# Designing a nanobody against a Proteinivorax DUF1292 domain-containing protein

The target, a DUF1292 domain-containing protein from Proteinivorax: MTYNLKDLKEKHRKNKDTISLTLHNNKEVKCDVLSIFTVKNKEYIAVLPKKSETVLLYRYNERNYSPVLTNIEDSREYALVSHRFMKLNQ

The starting nanobody binder, numbered sequentially along its chain: QVQLQESGGGLVQPGGSLRLSCAASGSISSIYVMGWYRQTPGNQRELVATIDKDGDIIYADSLKGRFTISRENAENTVYLQMNSLKPEDTAIYYCKYMMKSSPNSIKLYWGQGTQVTVSS

The predicted pose of the binder on its target:
């Protein structure tokens, strides 16, 4: 069984996507997906929670064909990722 | 914490020019992007132009050549020079800033908008 990550990214790019995420505080939050992108061979996702003006950035992985998001704990990694997000989402 | 104030809108005849300004005030942090969007009733806001912290500029394709974005970093102010205005340019123009925010988040700010009307 083979899944094409390119098709998944293209689906997100073509349509406005809303995704429900379970955050580390166990709260479920509906978010708009702004971008899924790559920095140094790792994937990241930028989301905007509903009724918010604060963009959140996470590492993006797929496990069992479902997205898994984890925090970016390293400050230098976050600086690179936020700069890449800036370039992509003007 | 941060307020954006647009100015420079108004009524102008076709072929005329306007210069919009947007100044940020309050607790200003590192500004990633400054830009202009516009909106007509019943439609989504559409990109007009952006300038980022690296100096890179993006224009909407249909507006390139008539509009010029610039900035004044010392005053946290972005400008939009609009030349050869047409009736289809009539819209509410919004400025938008993207800023780094503590702790390591990104905040999006919108101005309240300024009306531009191009009519005989």
């Amino acid at each position: 069984m083979t899944y094409n990550l390119k098709d998944l990214k293209e689906k997100h790019r073509k349509n406005k996507d809303t995704i429900s995420l379970t955050l580390h505080n166990n709260k479920e939050v509906k978010c708009d997906v702004l971008s899924i992108f790559t920095v140094k061979n790792k994937e990241y996702i930028a989301v905007l929670p509903k009724k918010s003006e604060t963009v959140l950035l996470y590492r993006y992985n797929e496990r069992n064909y479902s997205p898994v998001l984890t925090n970016i704990e390293d400050s230098r990694e976050y600086a690179l990722v936020s700069h890449r997000f800036m370039k992509l989402n003007q | 914490q941060v307020q954006l104030q647009e100015s420079g809108g108004g009524l102008v005849q076709p072929g005329g020019s306007l210069r919009l300004s947007c100044a940020a005030s309050g607790s200003i942090s590192s500004i990633y992007v400054m830009g202009w969007y516009r909106q007509t009733p019943g439609n989504q806001r559409e990109l007009v132009a952006t300038i980022d912290k690296d100096g890179d500029i993006i224009y909407a394709d249909s507006l390139k050549g008539r509009f010029t974005i610039s900035r004044e970093n010392a005053e946290n102010t972005v400008y939009l020079q609009m030349n050869s205005l047409k009736p289809e340019d009539t819209a509410i123009y919004y400025c938008k800033y993207m800023m780094k925010s503590s702790p390591n988040s990104i905040k999006l700010y919108w101005g309240q908008g300024t009306q531009v009307t191009v009519s005989s």

Every structure and binding outcome described here was computed rather than measured.

1. V33S+D56W+N104L on the binder sent predicted binding far below that of the starting design, which remained the running best. Binder V33 in CDR1 had rested against target Q90, D56 in CDR2 had formed a salt bridge with target K87, and N104 in CDR3 had lain against target Y78 and hydrogen-bonded to it through the backbone. The variant could not be placed reliably, and no single mutation could be blamed.

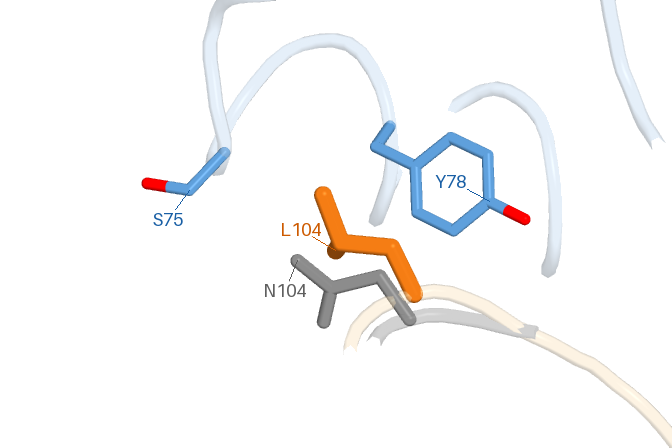
N104L near target S75 and Y78, overlaid on the earlier pose, with the old side chain gray, the new one orange and target residues blue. Each close-up shows one of several predicted models, with close polar atoms joined by dashes; the discussion ignores those that don't recur across predictions.

2. The Y32V+T50H variant was predicted to be a much weaker binder than the running best. Binder Y32 had hydrogen-bonded to target S82 and leaned on target M86, while binder T50 had hydrogen-bonded to target Q90. Both mutations removed a hydroxyl group, a plausible cost, but the variant had no dependable binding geometry to examine.

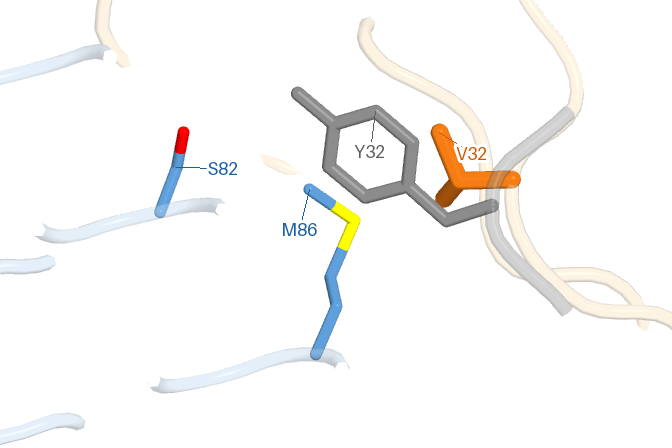
Y32V with target S82 and M86.

3. Modeling suggested that, upon V33Q, the binder lost much of its affinity for the target. Binder V33 had sat against target Q90, and the new contacts could not be established. Glutamine is longer and more polar than valine, so the position may have needed a compact, nonpolar side chain.

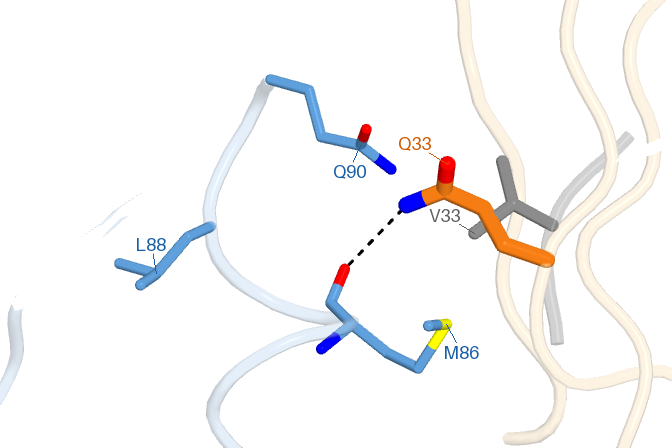
V33Q with target M86, L88 and Q90.

4. Predicted affinity following D52Y+N104T turned out far lower. Binder D52 had touched target M86, formed a salt bridge with target K87 and hydrogen-bonded to target Q90, while binder N104 had engaged target Y78. No convincing complex emerged. A bulky, neutral tyrosine cannot replace an aspartate in a salt bridge, although the threonine may also have contributed.

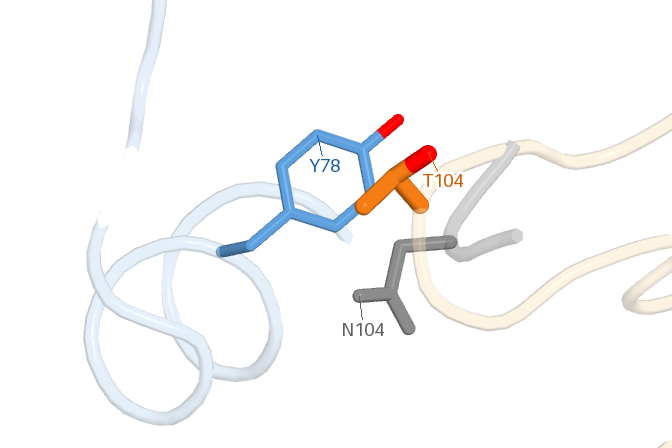
N104T beside target Y78, overlaid on the earlier pose.

5. For predicted binding, T50Y was very harmful. The small binder T50 had fitted against target Q90 and hydrogen-bonded to it, whereas the tyrosine variant found no clear placement. Tyrosine also carries a hydroxyl, so size was a likelier problem than polarity. That reading also fitted the histidine tried here in round 2.

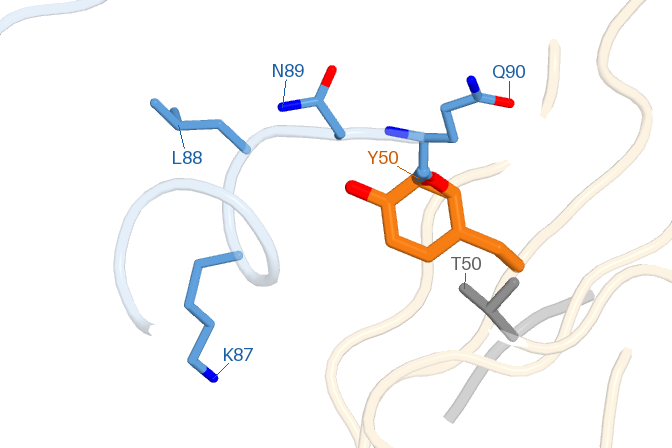
T50Y with target K87, L88, N89 and Q90.

6. N104S on the binder left predicted binding about flat against the running best and was not kept. Asparagine had lain against target Y78 and made a backbone hydrogen bond to it, while serine only grazed it. Elsewhere, binder K107 gained contact with target T54, and binder D52 lost its hydrogen bond to target Q90. The asparagine side chain apparently added little.

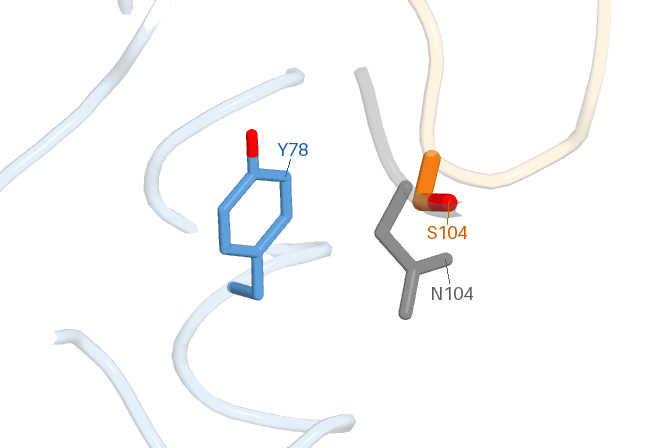
N104S with target Y78.

7. The D54R variant was modeled as a far weaker binder than the running best. Binder D54 had hydrogen-bonded to target H83 and formed a salt bridge with target K87, and with arginine the docking became uncertain. Reversing the charge would put a long, positive side chain beside that lysine, probably turning attraction into repulsion.

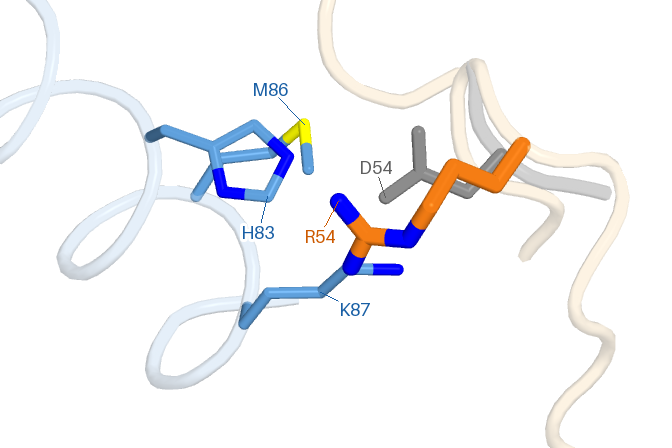
D54R near target H83, M86 and K87, overlaid on the earlier pose.

8. Modeling suggested that, upon D52V+D54S+D56N, the binder lost a great deal of affinity. These CDR2 aspartates had each paired with target K87, surrounding its positive charge with an acidic patch. The neutralized variant gave no trustworthy complex. The loop therefore seemed to need some negative charge, though this round could not show which aspartate mattered most.

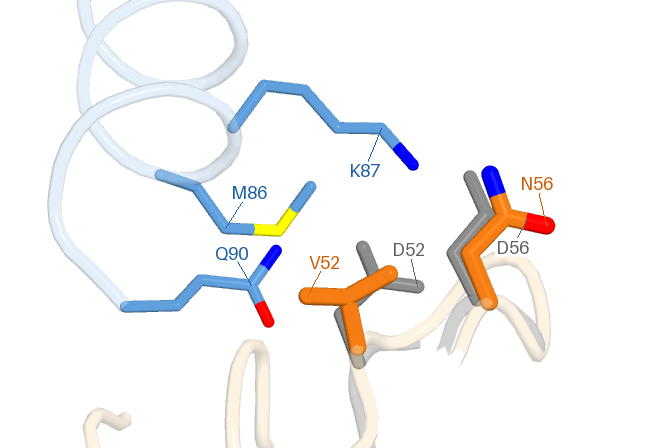
D52V and D56N near target M86, K87 and Q90, overlaid on the earlier pose.

9. Predicted affinity following K53S+I58V+S101P turned out higher, and this variant became the running best. Binder K53 had touched target M86 and binder I58 had touched target Q90, but their shorter replacements made no lasting contact, nor did either residue at binder position 101. The gains lay elsewhere: binder Y37 met target Q90, and binder K100 hydrogen-bonded to target S82 and lay against target M86. Meanwhile, binder V33 and D52 lost interactions with target Q90, and binder I106 left target F85. Proline may have stiffened CDR3 and positioned the neighboring lysine, but no mutation was tested alone.

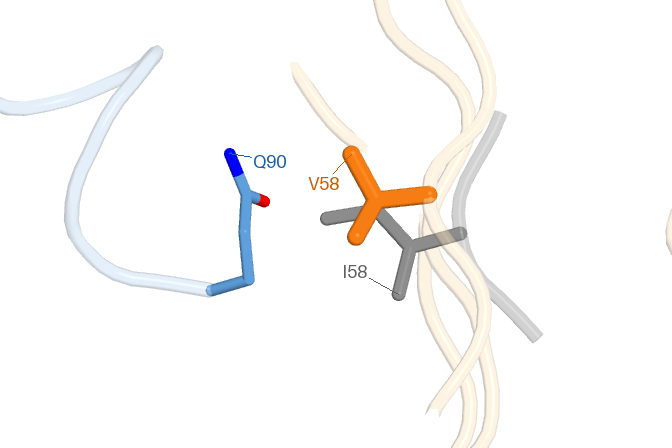
I58V with target Q90.

10. For predicted binding, P103F was harmful. Binder P103 had only brushed target Y78, and the larger phenylalanine did no more. Binder V33, Y37 and K100 lost interactions with target M86, Q90 and S82 respectively, although binder D52 regained target Q90 and binder I106 regained target F85. The local contacts did not explain the decline, but proline may have helped shape the loop.

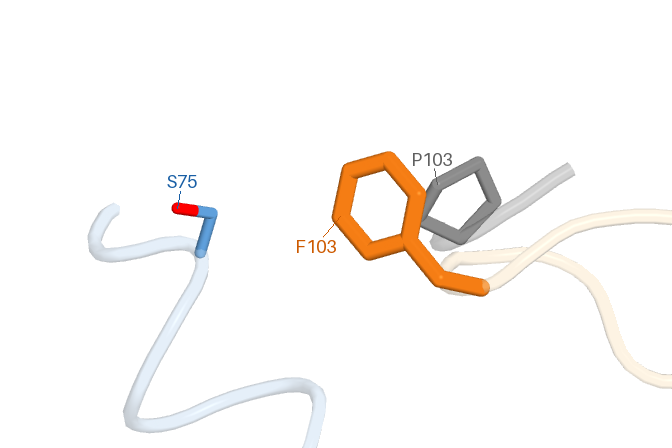
P103F with target S75.

11. L108I on the binder kept predicted binding roughly level with the running best and was not carried forward. Both residues touched target V55 and made a backbone-to-backbone hydrogen bond with target E53. Binder I106 gained contact with target F85, while binder V33, Y37 and K107 lost contact with target M86, Q90 and T54 respectively. Either aliphatic shape seemed adequate here.

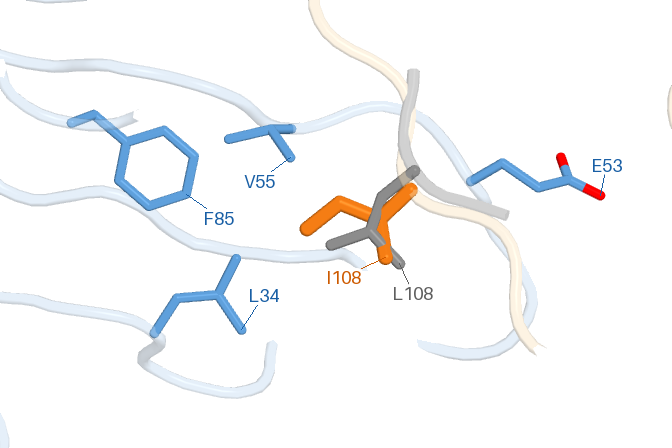
L108I with target L34, E53, V55 and F85.

12. The N104R variant was predicted to be a stronger binder than the running best, and replaced it. Binder N104 had by now offered only a backbone hydrogen bond to target Y78. Arginine kept that bond, lay against the tyrosine and hydrogen-bonded to the backbone of target I72. Binder I106 also recovered target F85, although binder Y37 left target Q90 and binder K100 lost its bond to target S82. Reach probably explained the gain, since arginine can run along an aromatic ring and still donate a hydrogen bond beyond the range of asparagine or serine.

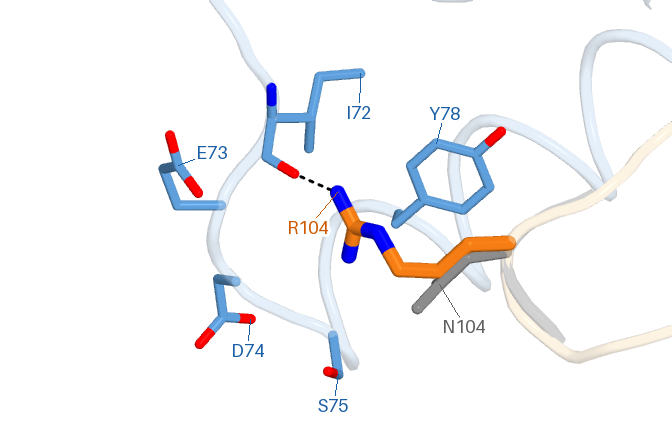
N104R with target I72, E73, D74, S75 and Y78.

13. Modeling suggested that, upon K96M, the binder lost affinity sharply. Binder K96 had made no persistent contact with the target, yet the methionine variant could not be docked with any certainty. The contacts did not explain this result. The lysine may have supported the base of CDR3 or supplied a useful charge near the interface.

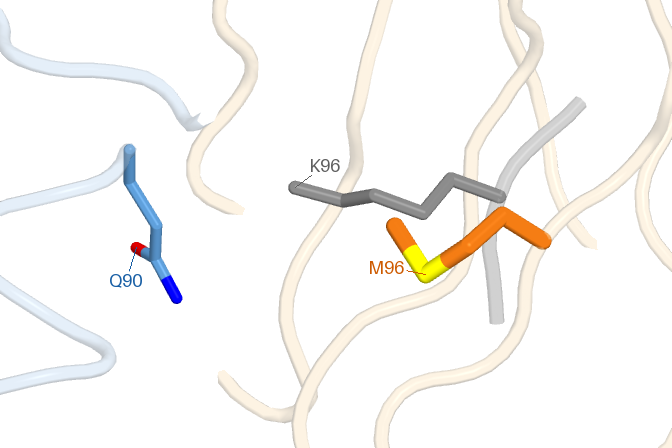
K96M with target Q90.

14. Computed affinity following P103V+I106Q turned out much lower. Binder P103 had scarcely reached target Y78, but binder I106 had nestled among target V55, L57, S82 and F85 while pairing its backbone with that of target V55. The variant's placement was unresolved. A polar amide would be expected to suit this largely hydrophobic patch poorly, though losing the proline could also have hurt, as it had in round 10.

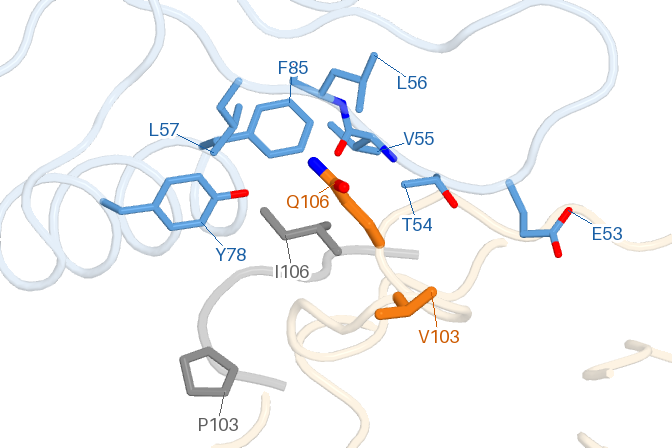
I106Q and P103V near target V55, L57, Y78 and F85, overlaid on the earlier pose.

15. For predicted binding, Y32V+D56S+R104N was very harmful. Binder V32 still touched target M86, as tyrosine had, but binder S56 could not maintain the salt bridge with target K87. Binder N104 kept just the backbone bond to target Y78, giving up the packing there and the bond to target I72. Binder D54 also lost its salt bridge with target K87, and binder I106 left target F85. New contacts from binder Q44 to target N15 and binder T50 to target N89 did not compensate. Undoing round 12 likely explained part of the loss.

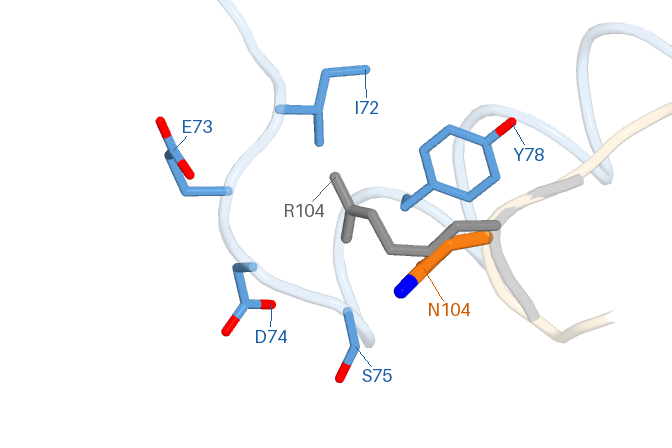
R104N with target I72, E73, D74, S75 and Y78.

16. D54G+I106L+K107R on the binder brought predicted binding down from the running best. Glycine removed the salt bridge from binder position 54 to target K87. Binder L106 kept the backbone bond to target V55 and still touched target V55 and F85, but exchanged target L57 and S82 for M86. Binder R107 reproduced the lysine's contacts with target E53 and T54, and binder K100 regained its bond to target S82. The lost charge and altered hydrophobic fit were thus the likelier causes.

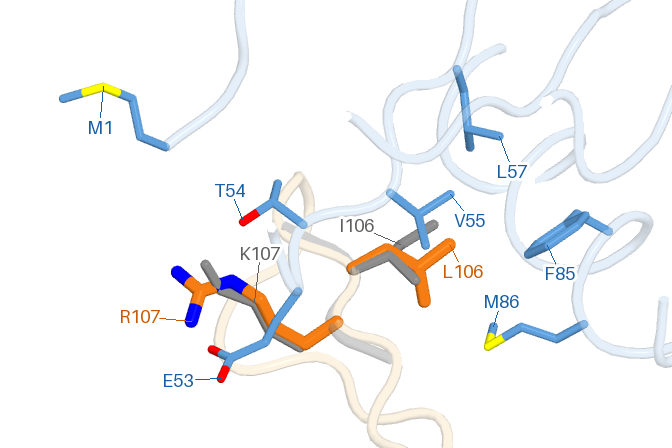
I106L and K107R with target E53, T54, V55, L57, F85 and M86.

17. Modeling suggested that, upon D56N+L108K, the binder suffered a large loss of affinity. Binder D56 had paired with target K87, and binder L108 had covered target V55 while bonding to the backbone of target E53. No reliable arrangement was found for the variant. One mutation removed a salt bridge, and the other put a charge where leucine and isoleucine had both met a nonpolar surface.

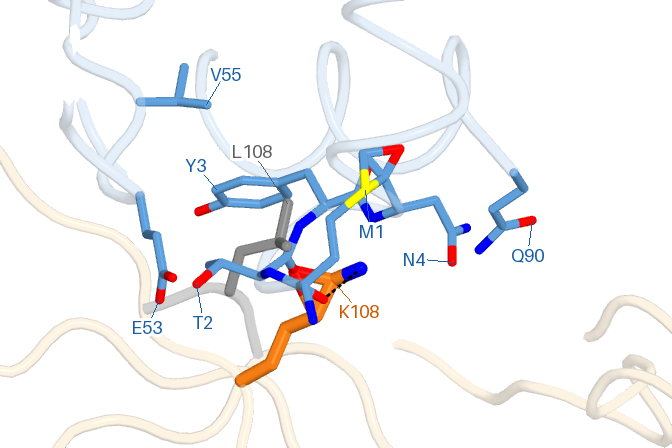
L108K with nearby target residues, including E53, V55 and Q90.

18. Predicted affinity following D56N+M99Q turned out higher, and both mutations were kept. Binder N56 only skimmed target K87 in place of the salt bridge, and binder Q99 lightly touched target M86, where methionine had made no stable contact. Binder Y37 returned to target Q90, binder K96 hydrogen-bonded to that residue's backbone, and binder K100 bonded to target S82, while binder Y32 left target M86. The benefit appeared indirect and could not be assigned to either mutation. Because D56N was tolerated here, L108K became the likelier cause of the loss in round 17.

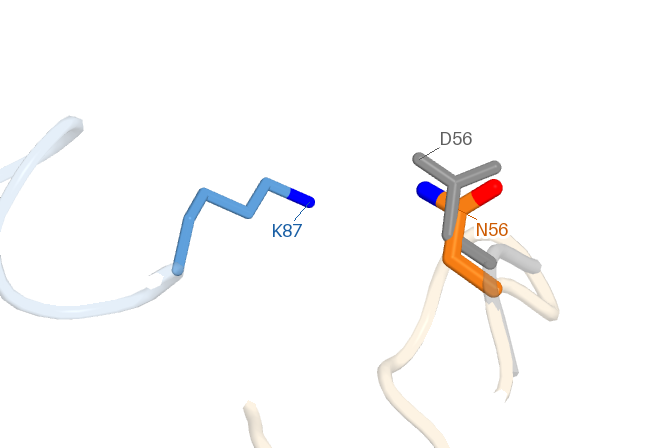
D56N with target K87.

The best design overall came from round 18. It carried K53S+D56N+I58V+M99Q+S101P+N104R, had a confidently modeled interface and was predicted to bind far better than the starting nanobody.

Its sequence: QVQLQESGGGLVQPGGSLRLSCAASGSISSIYVMGWYRQTPGNQRELVATIDSDGNIVYADSLKGRFTISRENAENTVYLQMNSLKPEDTAIYYCKYMQKPSPRSIKLYWGQGTQVTVSS

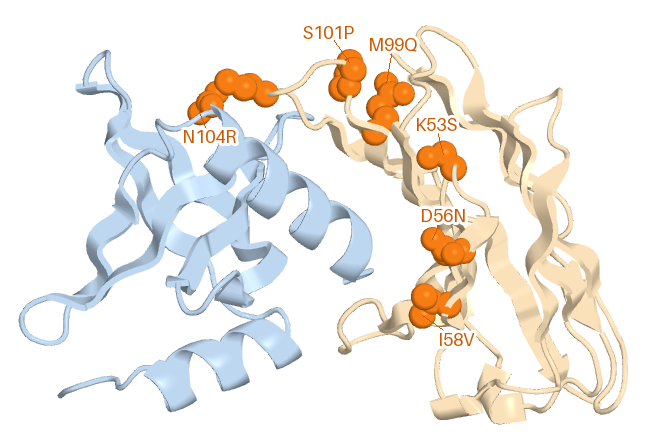
The whole final complex, with the target pale blue, the binder pale orange and side chains that differ from the start as orange spheres.

The predictions favored a CDR3 that combined backbone pairing with hydrophobic packing. Binder I106 and L108 bonded to the backbones of target V55 and E53, with I106 filling the patch around target V55, L57 and F85, and binder M98 covering target F85 and M86. Binder position 108 accepted leucine or isoleucine. Long, basic side chains complemented this core: binder R104 reached target I72 and Y78, binder K100 reached target S82 and M86, and binder K96 and K107 bonded to target Q90 and T54 respectively. Only the arginine's benefit was isolated by an improving single mutation.

Around target M86 to Q90, the predictions favored compact residues at binder positions 33 and 50, and negative charge facing target K87. Binder D52 supplied the final salt bridge and D54 was retained, whereas the charge at binder position 56 was dispensable. They disfavored enlarging binder V33 or T50, neutralizing the whole acidic patch, placing a positive charge at binder position 54, and replacing binder K96 or P103. Less directly, they also argued against polar or charged side chains at binder positions 106 and 108.